Student: At the heart of this site is a proline, on a loop just past a helix. The target is an HMA domain-containing protein from an unclassified Thiobacillus, possibly just one domain of it: MYQFQVDGMGCSRCVNKITQAIQAHDPTAVVQADLDAGRISVATDAPADVVCEIVAKLGYRVRQSG

The starting binder is an antibody Fv: VH: EVQLVESGAEVKKPGASVKVSCKASGYTFTDFVITWVRQAPGQGLEWMGWIIPQNGQTNYAQRLQGRVTMTTDTSTSTAYMELRSLRSDDTAVYYCARLARPRRGSDEENKAPWGQGTLVTVSS VL: DIQMTQSPSSLSASVGDRVTITCRASQSIYSYLNWYQQKPGKAPKLLISAASRLQSGVPSRFSGSGSGTDFTLTISSLQPDDFATYYCQQNYGGTFTFGQGTKLEIK

Co-folded model of the target and the binder:
């Protein structure tokens, strides 16, 4: 399970948008968000840099933090 | 017990539409992706698309884009697949299936039950 | 689309034989590969997910290996219940594609 810091993720709509984009690539992925921490946890077999690219294409600043 | 039960067989004429239902039970319907797969007589499996019931997001096989619509009714735990502008080569058994979530470690989440299949025959 | 090439298309074998079926992807799919078993008149049954993860209730004589583009399903000692058609299927990048299938017949 990867951890990512996501700047600009301020609401549940943002979490839904990010989740939908990740699941469009891997519909078996599990995404959990902590809005207060600005962090998502992603269970996927895709490489972490692919997940970062997906989130960045939505306009968010993103980096892997774990 | 996790089950997917599909609607009954259909006979259609070319140009018509068909809508197959897939009733899920024994699990939280919105937690898992539903995929649709068809198999023409004597042929292999052809993926049609998937739908995420939680948010209604879909992705369709490119060859079916424009002719297929997948929907869900979360209040009845039912998935639907509609195929329009039917042709004779659309004659097939249509399956719904729940996608496994293999990264979670749970045996329940790794199960991938299939519906029993719905024969759709398209003939003049 | 990612193409999946399965080999062989058909295979005759005897009970007790070791059977190997291969699947090649047209591009890297990492470990996003499933193996299914289908018997006549029945829905497919998932045997292996994520290239190598055996489904609960599937006998340990089934195994999967590989990553990237080349994948293998192995049955270490064929049993009568194993005569069926086997499909590989990729689920990477938001699309799914099946191999053409391998029919495993009793010799």
């Amino acid at each position: 399970m990867y951890q990512f810091q996501v700047d600009g993720m301020g609401c549940s709509r943002c979490v839904n948008k990010i989740t939908q984009a990740i699941q469009a690539h891997d519909p078996t992925a599990v995404v959990q968000a902590d809005l207060d921490a600005g962090r998502i946890s992603v269970a996927t077999d895709a490489p972490a840099d692919v997940v970062c690219e997906i989130v960045a294409k939505l306009g968010y600043r993103v980096r892997q933090s774990g | 017990e996790v089950q997917l039960v599909e609607s009954g067989a259909e006979v259609k004429k070319p140009g018509a539409s068909v809508k197959v239902s897939c009733k899920a039970s024994g699990y939280t319907f919105t937690d898992f992706v539903i995929t649709w797969v068809r198999q023409a007589p004597g042929q292999g499996l052809e993926w049609m698309g998937w739908i995420i019931p939680q948010n209604g997001q879909t992705n369709y096989a490119q060859r079916l884009q424009g002719r297929v619509t997948m929907t869900t009714d979360t209040s009845t735990s039912t998935a639907y697949m509609e195929l329009r502008s039917l042709r004779s080569d659309d004659t097939a058994v249509y399956y719904c299936a729940r996608l496994a979530r293999p990264r979670r470690g749970s045996d329940e989440e790794n199960k991938a039950p299939w519906g029993q299949g719905t024969l759709v025959t398209v003939s003049s | 689309d990612i193409q999946m090439t399965q080999s062989p298309s058909s295979l005759s074998a005897s009970v007790g034989d070791r059977v190997t079926i291969t699947c090649r992807a047209s591009q890297s799919i990492y470990s996003y590969l499933n193996w299914y078993q289908q018997k006549p008149g029945k829905a497919p049954k998932l045997l292996i997910s994520a290239a190598s993860r055996l489904q609960s209730g599937v006998p340990s004589r089934f195994s999967g290996s590989g990553s990237g583009t080349d994948f293998t399903l192995t049955i270490s000692s064929l049993q009568p219940d194993d005569f069926a058609t086997y499909y590989c299927q990729q689920n990477y990048g938001g699309t799914f594609t099946f191999g053409q299938g391998t029919k495993l017949e009793i010799k």

What surrounds that proline?

Tutor: The structures and binding effects here are all predictions, and they may be mistaken. H: and L: mark the binder's heavy and light chains, numbered sequentially, and unprefixed residues are the target's. Pro27 meets H:Val33, H:Trp50 and L:Phe96. The heavy chain also reaches Gln20, Gln23 and Ala24 on the helix, while the light chain covers His25, Asp26 and the loop from Thr44 to Pro47. Each variant is compared with the template, the best design so far.

Student: What does L:Y92R do?

Tutor: It scores level with the template and is not kept. In CDR-L3, the tyrosine rests against His25, which arginine only grazes. Elsewhere, H:Pro102 meets Thr28 and L:Arg53 forms a salt bridge with Asp45, while H:Arg103 and L:Tyr32 loosen their hold on that aspartate. Gains and losses may cancel.

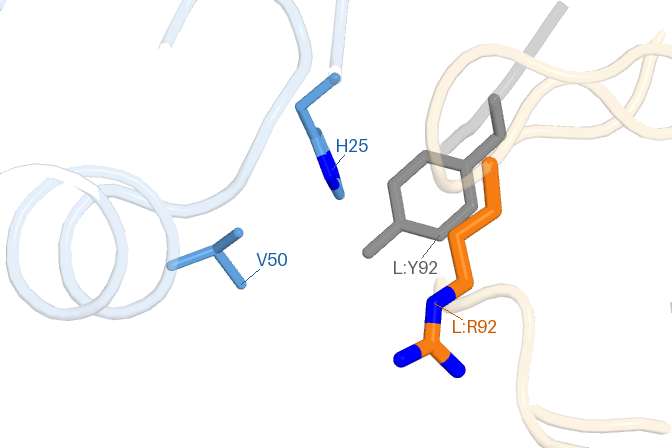
L:Y92R beside His25 and Val50, with the old side chain gray, the new one orange and target residues blue. Dashes in these pictures mark polar contacts in a single prediction; a bond that most other predictions lack is treated as absent in the text.

Student: And L:Y92Q+L:G94E?

Tutor: That scores far below the template. Originally, L:Tyr92 lies against His25 and L:Gly94 hydrogen-bonds to it, backbone to backbone. The variant has no reliable binding arrangement, so its contacts are unknown. Glycine allows turns that other residues resist, but either edit could be responsible.

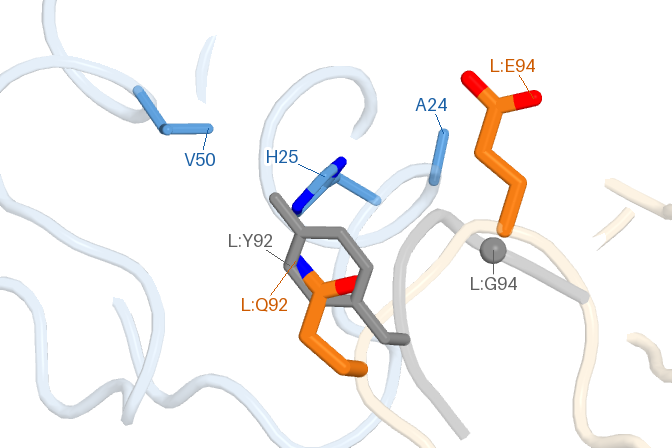
L:Y92Q+L:G94E overlaid on the template's pose, near Ala24, His25 and Val50.

Student: How about L:Y32M+L:G94I?

Tutor: It also falls far below, with no dependable placement on the target. In CDR-L1, L:Tyr32 lies against Asp26, Asp45 and Ala46, hydrogen-bonding to them and to Thr44. Methionine lacks its hydroxyl, and isoleucine puts a branched side chain where glycine approaches His25. This pair cannot separate the effects.

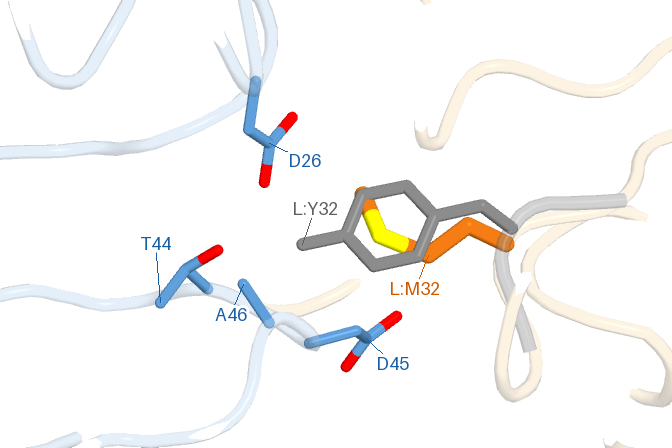
L:Y32M overlaid on the template's pose, with Asp26, Thr44, Asp45 and Ala46.

Student: What about the neighboring glycine, with L:G93R?

Tutor: The variant scores about the same, so the template stays. Glycine's backbone hydrogen bond to His25 gives way to arginine packing against that residue, and L:Tyr32 loses its bonds to Asp26 and Thr44. The long side chain may make up for those losses.

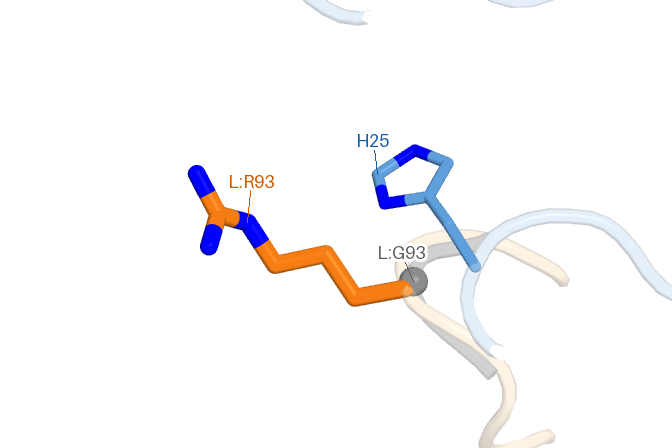
L:G93R next to His25.

Student: On the heavy chain, what does H:V33R give?

Tutor: It scores far below the template. This CDR-H1 valine sits against Pro27, and with arginine the complex can no longer be modelled with confidence. A long, charged side chain probably fits poorly against the proline's nonpolar ring.

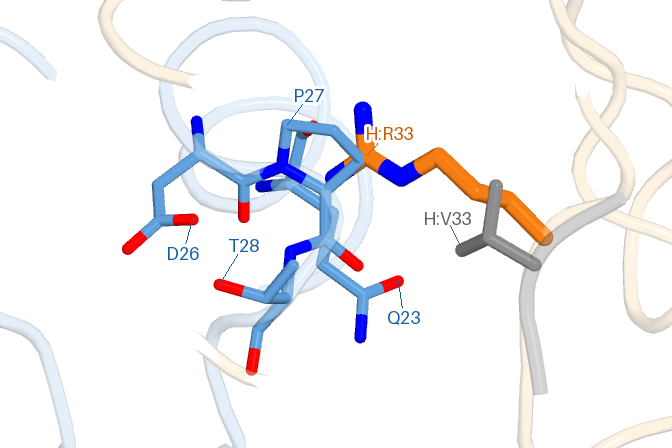
H:V33R overlaid on the template's pose, among Gln23, Asp26, Pro27 and Thr28.

Student: And H:I52V+L:G93S?

Tutor: The pair scores below the template. Isoleucine in CDR-H2 leans on Gln23, which the shorter valine scarcely reaches. Serine loses the glycine's backbone bond and only brushes His25. Neither loss is replaced, and either could matter.

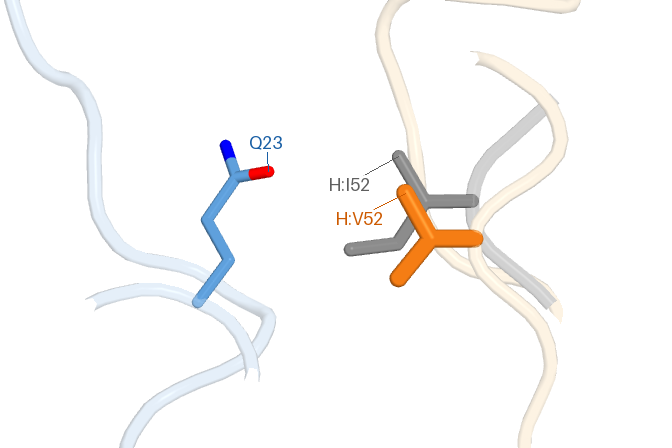
H:I52V beside Gln23.

Student: What happens with H:R104Y?

Tutor: It scores above the template and replaces it. The CDR-H3 arginine hardly reaches Val30, on a target strand, whereas tyrosine settles against it. An aromatic ring plausibly suits that nonpolar side chain better.

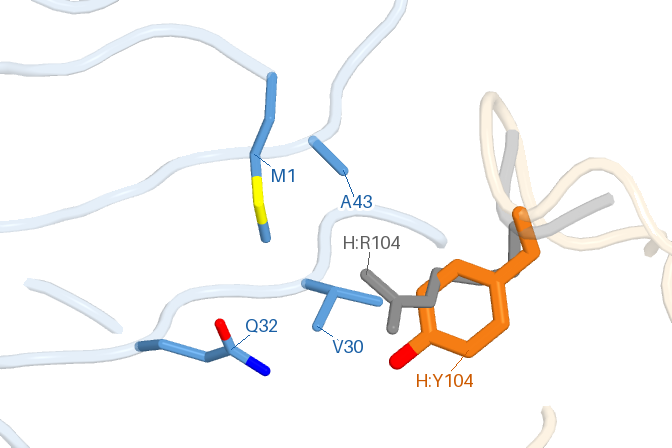
H:R104Y with Met1, Val30, Gln32 and Ala43.

Student: How does H:W50F fare?

Tutor: This one scores below. Tryptophan in CDR-H2 spans Ala24 and Pro27, but phenylalanine retains only Pro27. H:Asn55 gains contact with Gln20, apparently too little to compensate for the smaller ring.

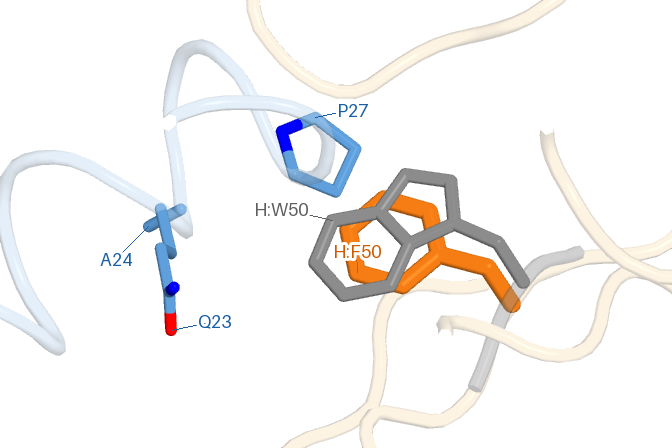
H:W50F near Gln23, Ala24 and Pro27.

Student: What about H:Q57L+H:A100V?

Tutor: Together they score above the template, and both are carried forward. In CDR-H2, glutamine touches Gln20 and hydrogen-bonds to its backbone, while leucine lies against Gln23 instead. In CDR-H3, alanine and valine alike just skim Thr28. H:Val33 also gains Thr28, H:Pro102 gains Thr44, and H:Asn55 hydrogen-bonds to Gln23. The fit seems closer overall, though neither edit can take the credit alone.

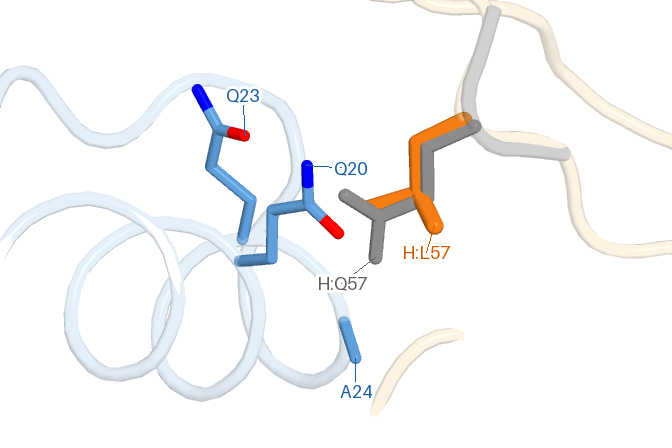
H:Q57L along Gln20, Gln23 and Ala24.

Student: And H:V33N+L:G94Y?

Tutor: They land far below the template, without a trustworthy pose. Asparagine makes the valine's contact point with Pro27 and Thr28 polar, and tyrosine adds bulk where glycine bonds to His25. Both are plausible causes.

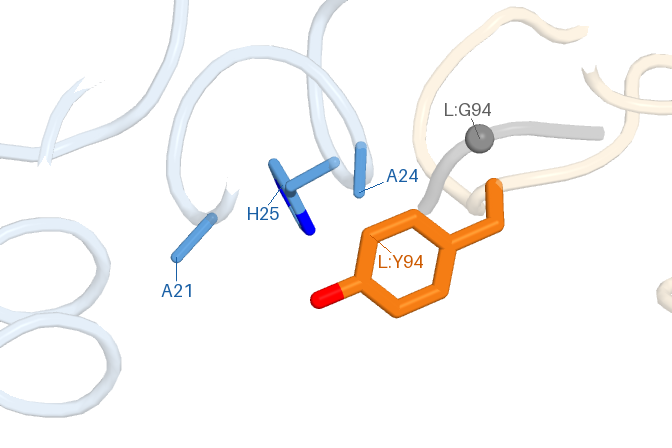
L:G94Y overlaid on the template's pose, near Ala21, Ala24 and His25.

Student: What does L:Y32F do?

Tutor: It scores above and becomes the template. Phenylalanine keeps the packing against Asp26, Asp45 and Ala46, while the hydrogen bonds to Asp26, Thr44 and Ala46 disappear. Burying a hydroxyl means stripping away its water, and those bonds may not repay the cost.

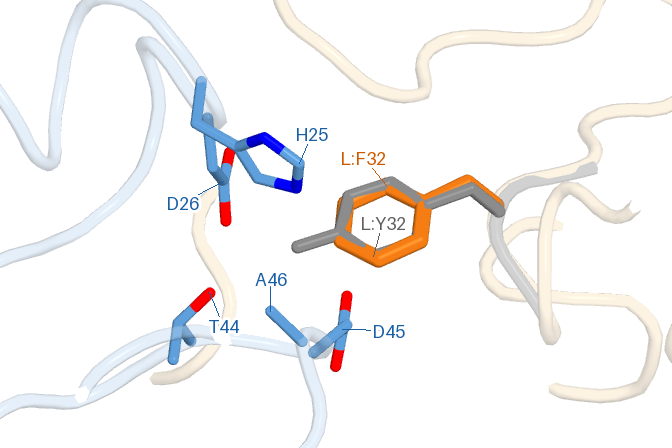
L:Y32F among His25, Asp26, Thr44, Asp45 and Ala46.

Student: How about H:R101Q?

Tutor: That scores far below the template. By now this CDR-H3 arginine only grazes Thr28 and Val30, and glutamine grazes just Thr28, which hardly explains the drop. However, H:Pro102 loses Ala43, and the template's salt bridge between L:Arg53 and Asp45 breaks. The arginine may help indirectly, through charge or loop shape.

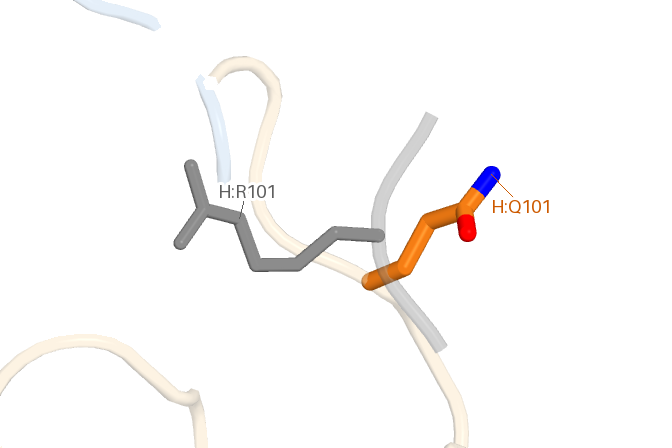
H:R101Q with the earlier binder overlaid on the new pose, and no target residue near enough to draw.

Student: What about L:F32M?

Tutor: Methionine scores above phenylalanine and enters the template. It covers the same Asp26, Asp45 and Ala46, and nearby L:Tyr30 now reaches Val50. Its flexibility may let the loop settle more closely. This also points to L:G94I as the trouble in the earlier L:Y32M pair, although the template has changed since.

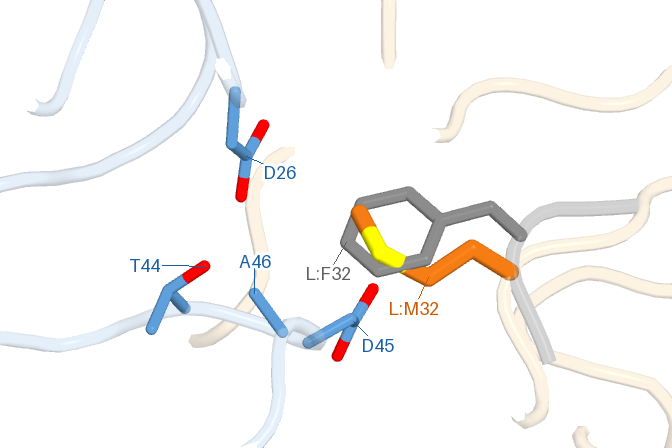
L:F32M against Asp26, Thr44, Asp45 and Ala46.

Student: And H:L57Y+H:P102R?

Tutor: The variant scores far below the template. Tyrosine keeps leucine's contact with Gln23 and adds Ala24. The CDR-H3 proline nestles against Thr28, Ala43, Thr44 and Asp45, whereas arginine merely brushes Asp45. Losing that compact fit is the likelier cause, but the edits are not tested separately.

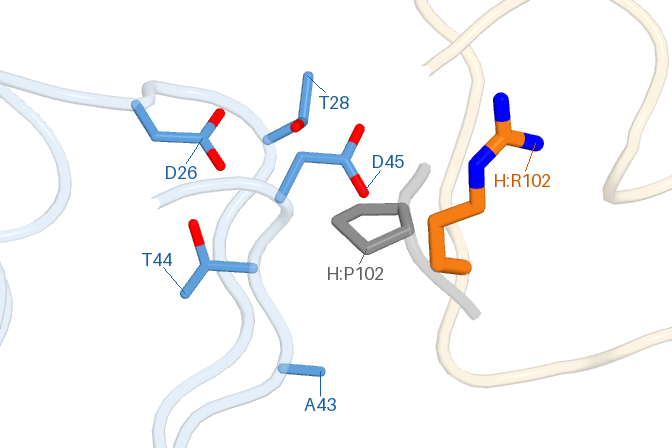
H:P102R near Asp26, Thr28, Ala43, Thr44 and Asp45.

Student: What does H:R101K give?

Tutor: It scores on a par with the template, which is retained. Like arginine, lysine makes only glancing contact with Thr28 and Val30. Since neutral glutamine fares so much worse, positive charge may be what counts, perhaps because of the target's aspartates.

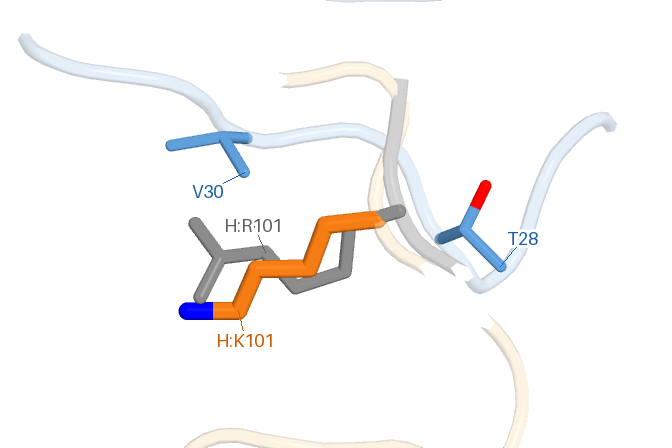
H:R101K beside Thr28 and Val30.

Student: Which design comes out best overall?

Tutor: The one carrying H:Q57L+H:A100V+H:R104Y+L:Y32M. It scores far above the start, with a confidently predicted interface: VH: EVQLVESGAEVKKPGASVKVSCKASGYTFTDFVITWVRQAPGQGLEWMGWIIPQNGLTNYAQRLQGRVTMTTDTSTSTAYMELRSLRSDDTAVYYCARLVRPRYGSDEENKAPWGQGTLVTVSS VL: DIQMTQSPSSLSASVGDRVTITCRASQSIYSMLNWYQQKPGKAPKLLISAASRLQSGVPSRFSGSGSGTDFTLTISSLQPDDFATYYCQQNYGGTFTFGQGTKLEIK

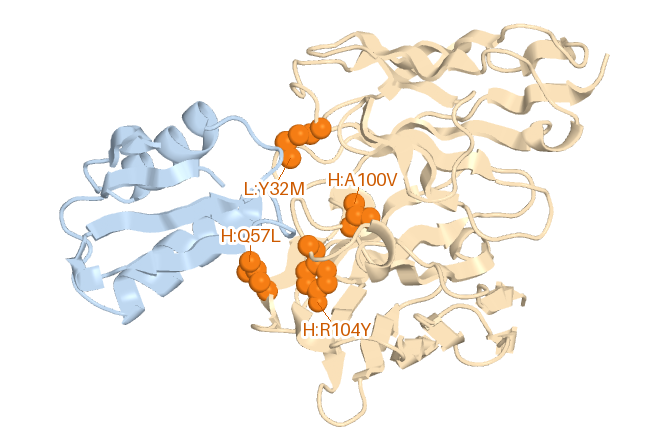
The final complex, with the target pale blue, the binder pale orange and side chains changed from the start as orange spheres.

Student: So what does this target want from a binder?

Tutor: The predictions favor a nonpolar cradle for Pro27: compact H:Val33, broad H:Trp50, H:Ile52 and L:Phe96. Gln23 is met by H:Ile52, H:Leu57 and a hydrogen bond from H:Asn55. Despite its aspartates, the Asp26, Asp45 and Ala46 patch prefers a nonpolar side chain at L:32, with methionine the best tried, while L:Arg53 pairs with Asp45 and L:Tyr30 covers Pro47 and Val50.

In CDR-H3, they favor a positive charge at H:101, probably proline at H:102, and tyrosine over arginine at H:104, although its Val30 contact is not prominent in the final model. Around His25, L:92 and L:93 each tolerate arginine, but L:Gly94 is best kept: every variant replacing it scores far below, though always with a second edit. Avoid arginine at H:33, a smaller ring at H:50 and glutamine at H:101.